The target is an IS110 family transposase from Paenibacillus, possibly a single domain of it.

Target sequence: MEPVVGVDVAKGSSVIQAFQKRNEPVGKAIVIEHVASGFEQFTEVLGALQAETGVAPVVVLEATGHYHRALVSCLNRSGYTYYIVNPLPSNRAKGTQFTQS

Starting binder sequence: MSRLRRRVLRISLYYAIFYAPRYYGRAGESAFTEEFARDFFPGDEEALRQMLRFIRFFRRVKREDPSASAFEALSRFRID

Computed backbone of the complex, before any changes:
């Protein structure tokens, strides 16, 4: 199972927590600002996790109106796989909408 | 409980929901058992407690709307 980085997105900032295996946190949760230095820090976390494990991490985040746009733009530029989970009721009741980069 | 800890716990929950189908090869209610929660959260008792609360909540949501997904249920769930 590839490493996972979970992101809780808010206005202007996000909480980041990396995991390996099941629920084994890698390091402490960090807060990044939605600015260039914050996204650089985020990319450093992803790169360090990839270097340690030999596998590119997957990012999982909740859709939060428009607040996640900058983070997703960063992920697209960096080439990491991510999944955006959408809350009710915006899409089909049968399942969760996923986006993969 | 701090605001940061609540947000980390929420991340743990949707990570578990993301992981369960990959671990069991199944989705929905059949993946979210008390056995799964105890196996998935061996070192974090607060996350385990929240996951068990979520599983009970999700079962209630599924009784009212059998088509509801776990992520849809999580959007209505609050860390206490």
């Amino acid at each position: 199972m590839e490493p996972v980085v979970g992101v809780d997105v808010a206005k202007g900032s996000s909480v980041i927590q990396a995991f390996q295996k099941r629920n084994e946190p890698v390091g402490k949760a960090i807060v990044i600002e939605h600015v260039a230095s914050g996204f650089e820090q985020f990319t450093e976390v992803l790169g360090a996790l990839q270097a340690e494990t030999g596998v590119a991490p997957v990012v999982v985040l909740e859709a939060t109106g428009h607040y996640h746009r900058a983070l997703v733009s960063c992920l697209n530029r960096s080439g990491y796989t991510y999944y955006i989970v959408n809350p009710l009721p915006s899409n089909r009741a049968k399942g969760t909408q996923f986006t993969q980069s | 409980m701090s605001r940061l800890r609540r947000r980390v716990l929420r991340i743990s929950l949707y990570y578990a929901i993301f992981y369960a189908p990959r671990y069991y090869g199944r989705a929905g209610e059949s993946a979210f058992t008390e056995e799964f929660a105890r196996d998935f959260f061996p070192g974090d008792e607060e996350a385990l407690r929240q996951m068990l609360r979520f599983i009970r909540f999700f079962r209630r949501v599924k009784r009212e709307d059998p088509s509801a997904s776990a992520f849809e249920a999580l959007s209505r769930f609050r860390i206490d």

All structures here were computed, and whether a change helped or hurt binding was predicted rather than measured.

The first step, S67N, ranked about the same as the starting design, which remained the baseline. Neither serine nor asparagine in this binder loop made steady contact with the target. Binder Y14 lost its packing on target L61 and its hydrogen bond to the backbone of target D8, at no evident cost.

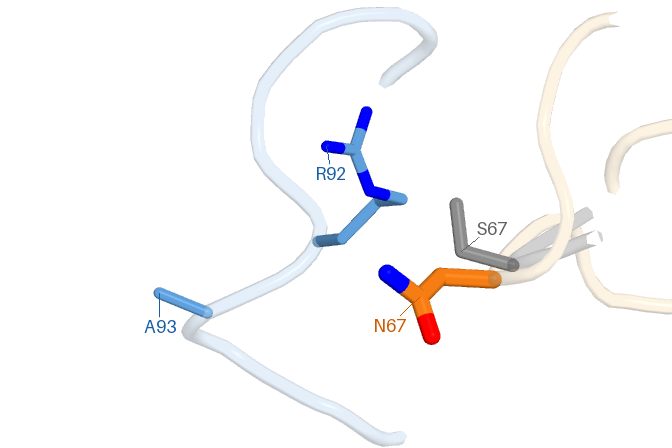
S67N near target R92 and A93, with the old side chain gray, the new one orange and the target's residues blue. Only one of the repeated predictions is pictured each time, with dashes for its possible hydrogen bonds; the text follows the consensus of the predictions, so the two can differ.

Y15D, in the binder's first helix, gave a far poorer predicted binder. The tyrosine had packed against target V4, F19 and R22 and hydrogen-bonded to the backbone of K21 and R22. Aspartate retained only the contact with F19, and binder Y14 lost its bonds to the target backbone. A short, charged side chain was probably a poor replacement for a ring covering nonpolar surface.

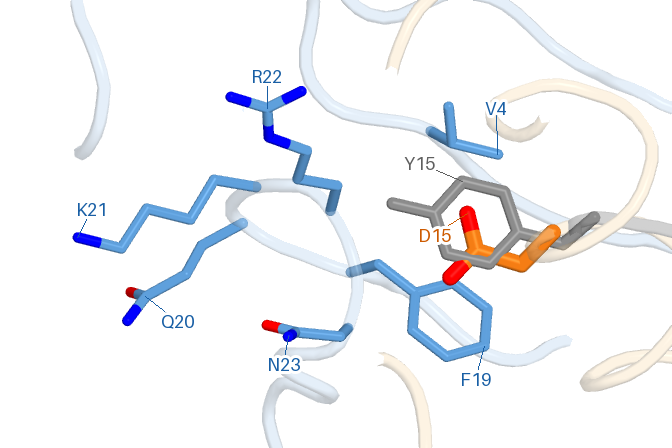
Y15D with target V4, F19, Q20, K21, R22 and N23.

One turn along the helix, Y19H ranked worse. Tyrosine had rested on target M1 and R22, whereas histidine touched M1 and V4. Binder Y14 also traded its backbone hydrogen bonds and its packing on target V60 for a bond to E62. The smaller ring may have seated the helix less well.

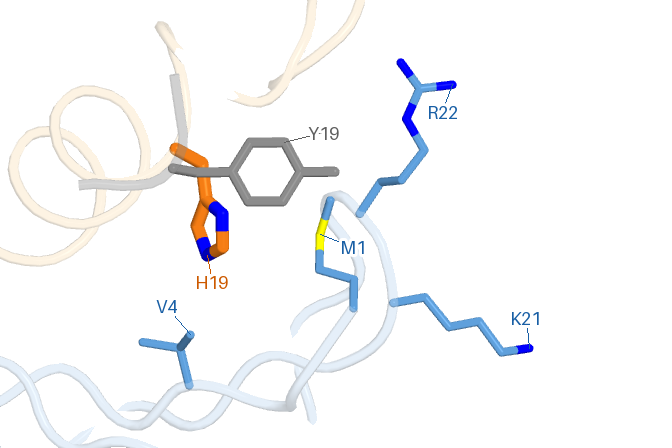
Y19H with target M1, V4, K21 and R22.

The predicted effect of R7W was strongly negative. This first-helix arginine had formed a salt bridge with target D8, hydrogen-bonded to its backbone and packed on V15. The variant could not be placed reliably on the target, so its contacts are unknown, but a bulky, neutral ring could not have preserved the charge pair.

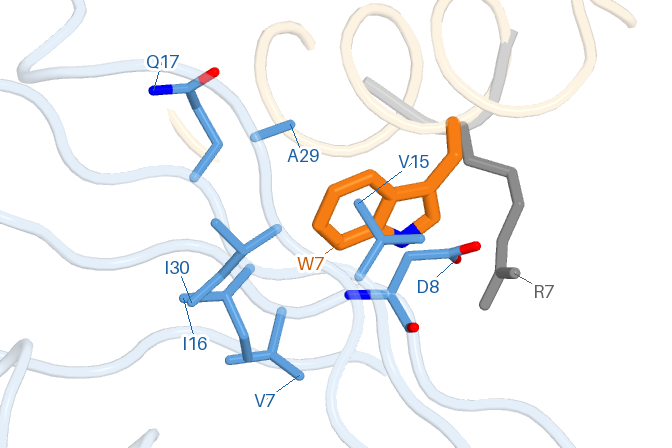
R7W laid onto the baseline pose, with target V7, D8, V15, I16, Q17, A29 and I30.

R10E ranked far worse. Binder R10 had made a salt bridge with target E62, and with glutamate there was no trustworthy model of the complex. Reversing the charge likely turned attraction into repulsion beside the target's acidic side chains.

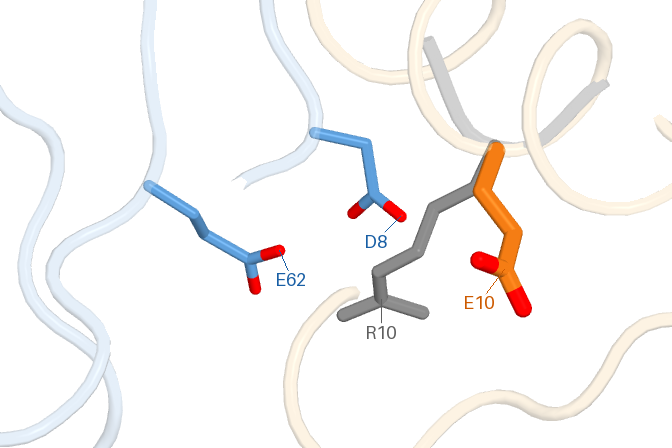
R10E laid onto the baseline pose, with target D8 and E62.

With F40W and S69D together, the modelled interface improved, and this design became the baseline. In the second helix, phenylalanine had packed on target R22 and N23, while the larger tryptophan lay against M1 and R22. Loop residue S69 had only grazed target G95, but aspartate formed a salt bridge with R92 and both touched and hydrogen-bonded to T96. Binder S12 and Y19 also gained hydrogen bonds to target N23 and E2, respectively. Either substitution, or both, could have supplied the gain.

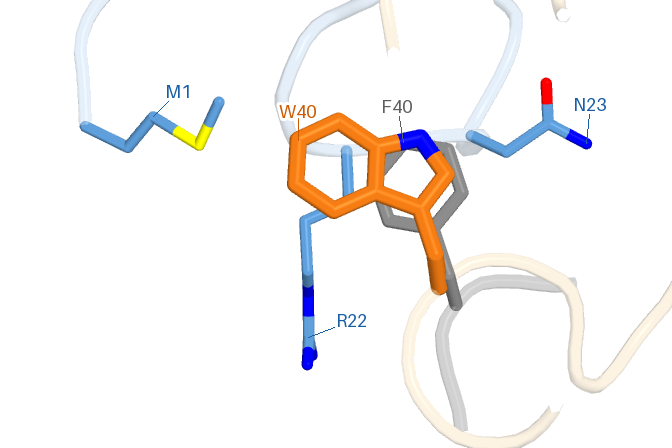
F40W with target M1, R22 and N23.

Combining R10N with Y19F produced a much poorer predicted binder. Asparagine still hydrogen-bonded to target E62 but could not form the salt bridge. Phenylalanine kept the packing on target M1 and V4 but, lacking a hydroxyl, lost the bond to E2. Each change weakened the polar contact with a glutamate, and their costs could not be separated.

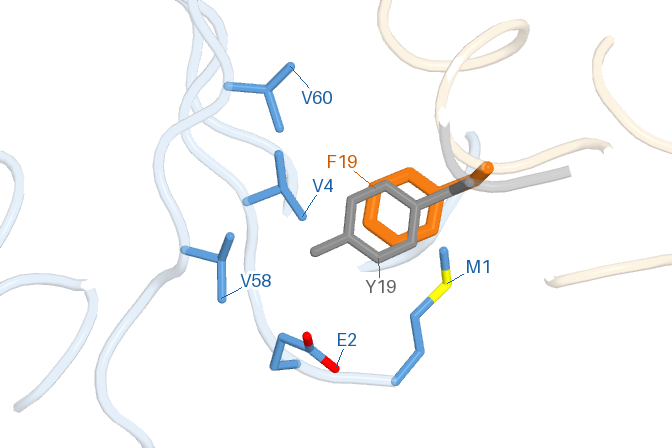
Y19F with target M1, E2, V4, V58 and V60.

The next step paired R7Y with V8I and ranked far worse. Binder V8 had only brushed target V15, Q17 and A29, and the variant had no dependable pose to compare. Losing the salt bridge from R7 to target D8 was a plausible cause, given the tryptophan result, though isoleucine may have contributed.

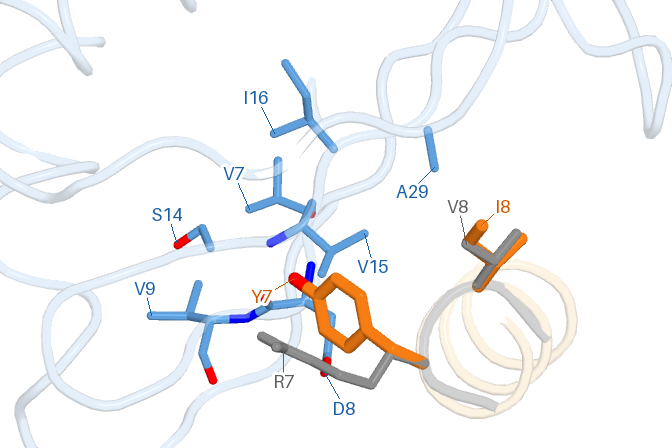
R7Y and V8I laid onto the baseline pose, with target V7, D8, V9, S14, V15, I16 and A29.

F71W, in the fourth helix, had a negative predicted effect. Both rings packed on target V85, so the extra bulk brought no new partner. Meanwhile binder Y14 lost contact with target L61, and binder W40 with target M1. The larger ring may have disturbed the fit elsewhere.

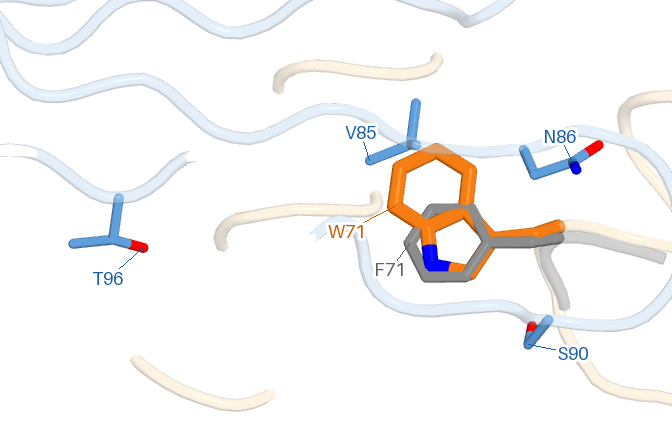
F71W with target V85, N86, S90 and T96.

The modelled interface deteriorated with Y19V plus W40F. Valine touched only target M1, giving up tyrosine's contacts with E2 and V4, while phenylalanine at 40 packed on R22 and N23 but no longer on M1. The binder shifted on the target, and its S12 and F41 lost contact with target N23. Both substitutions removed bulk near the start of the target chain, so either could have loosened the fit.

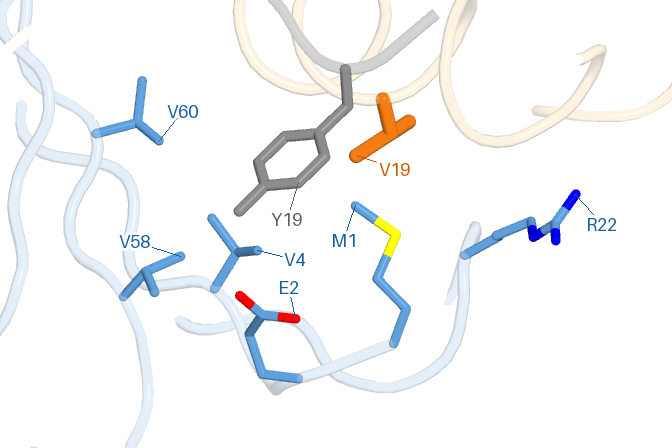
Y19V with target M1, E2, V4, R22, V58 and V60.

V8Q ranked worse. Glutamine packed on target Q17 and A29, which valine had scarcely reached, while binder Y23 lost its packing on target R22. The contacts gave no clear explanation, and closer contact at position 8 was evidently not enough to help.

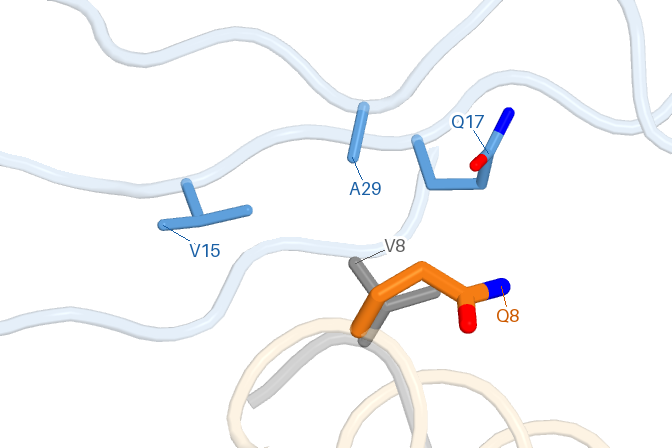
V8Q with target V15, Q17 and A29.

S75R gave a better predicted binder and was carried into the baseline alongside F40W and S69D. This fourth-helix serine had made only glancing contact with target N86 and P89. Arginine packed on N86, and the backbone of binder F71 gained a hydrogen bond to that same residue. No salt bridge appeared, so the benefit probably came from the long side chain reaching the target loop and settling the helix against it.

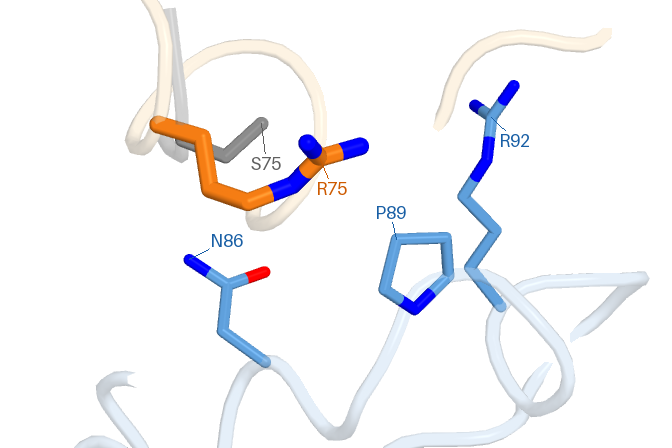
S75R with target N86, P89 and R92.

For Y19T with F71W, the predicted effect was negative. Threonine hardly reached target V4 and lost tyrosine's contacts with M1 and E2. Tryptophan stayed on target V85 but lost the packing and backbone hydrogen bond that F71 had made with N86. Binder Y14 also came away from target V7 and V60. Either substitution could have accounted for the decline.

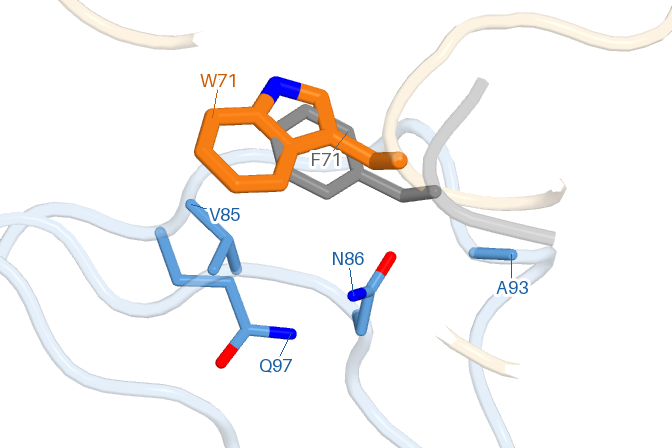
F71W with target V85, N86, A93 and Q97.

Y19T alone also ranked worse than the baseline, so it did not need F71W to do harm. Threonine touched only target M1, and the bond from binder S12 to target N23 disappeared. Although threonine has a hydroxyl, it was presumably too short to reach target E2 or cover V4 as tyrosine had.

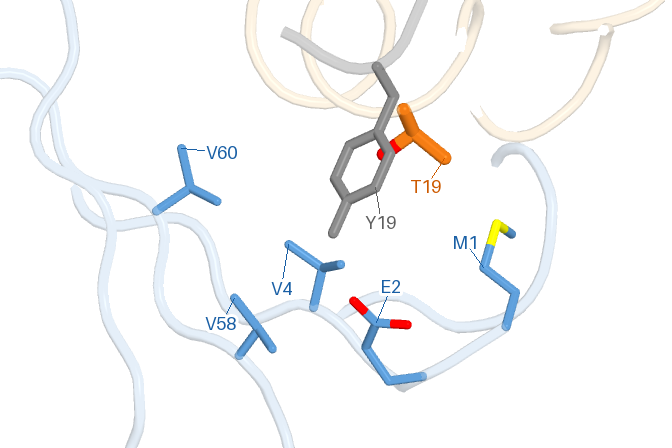
Y19T with target M1, E2, V4, V58 and V60.

W40F by itself made the modelled interface deteriorate sharply. Tryptophan had packed on target M1, R22 and N23, with a backbone-to-backbone hydrogen bond to N23. Phenylalanine lost that bond and the M1 contact. Binder Y15 also left target M1, and binder S12 lost its bond to target N23. This reversal isolated the value of W40, whose larger ring seemed to support the neighbouring contacts too.

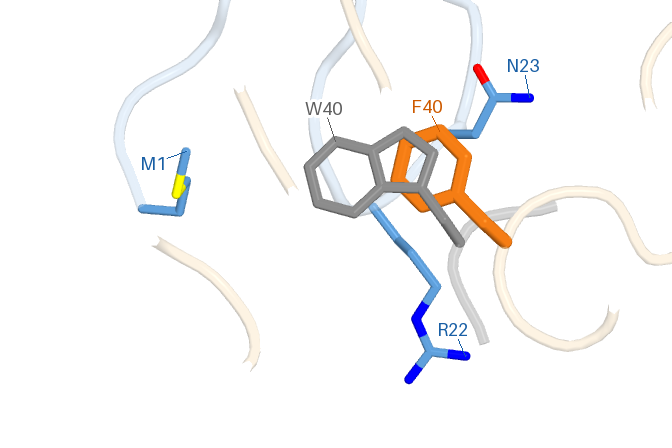
W40F with target M1, R22 and N23.

R26L combined with W40F ranked far worse. Neither arginine nor leucine at binder loop position 26 had a stable target contact. Phenylalanine again missed target M1, despite a backbone hydrogen bond to N23, and binder S12 and Y19 lost their bonds to target N23 and E2. W40F alone had caused a large drop, so there was no need to blame R26L.

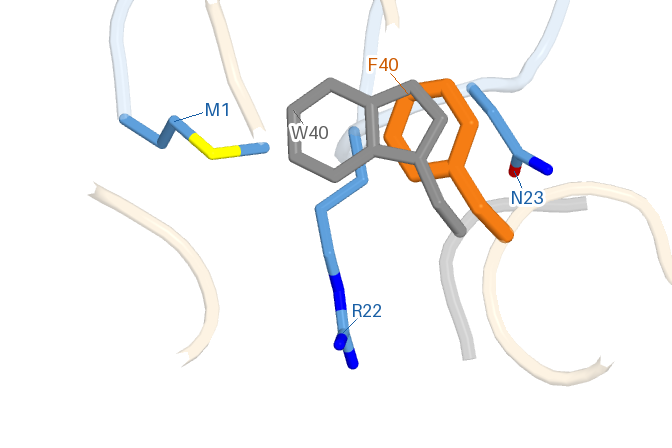
W40F with target M1, R22 and N23.

The best design overall carried F40W, S69D and S75R. It ranked far better than the start, and its interface was predicted with confidence.

Its sequence: MSRLRRRVLRISLYYAIFYAPRYYGRAGESAFTEEFARDWFPGDEEALRQMLRFIRFFRRVKREDPSADAFEALRRFRID

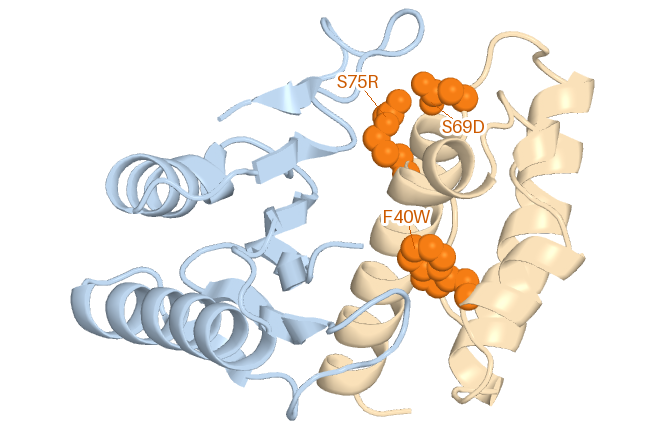
The whole final complex, with the target pale blue, the binder pale orange and the side chains that differ from the start as orange spheres.

For this target, the predictions favor a first helix that lays nonpolar and aromatic side chains across the strands and offers positive charges to the acidic residues. That means arginine at binder position 7 for target D8, and at 10 for target E62. Tyrosine is favored at 15, where it covers target M1, V4, F19 and R22, and at 19, where it packs on M1 and V4 and hydrogen-bonds to E2. Binder I11, Y14 and F18 cover the strands around target V7, V15, V60 and V85, and binder D39 pairs with target R22, although none of these was varied.

Around that helix, the predictions favor tryptophan at binder position 40 against target M1, R22 and N23, phenylalanine at 71 against V85, and arginine at 75 against N86. The value of binder D69 remains uncertain, because it was never tested alone and its salt bridge was not among the final design's steady contacts. The changes to avoid, going by these models, are removing the positive charge at 7 or 10, shrinking the rings at 15, 19 or 40, enlarging the ring at 71, and putting glutamine at 8.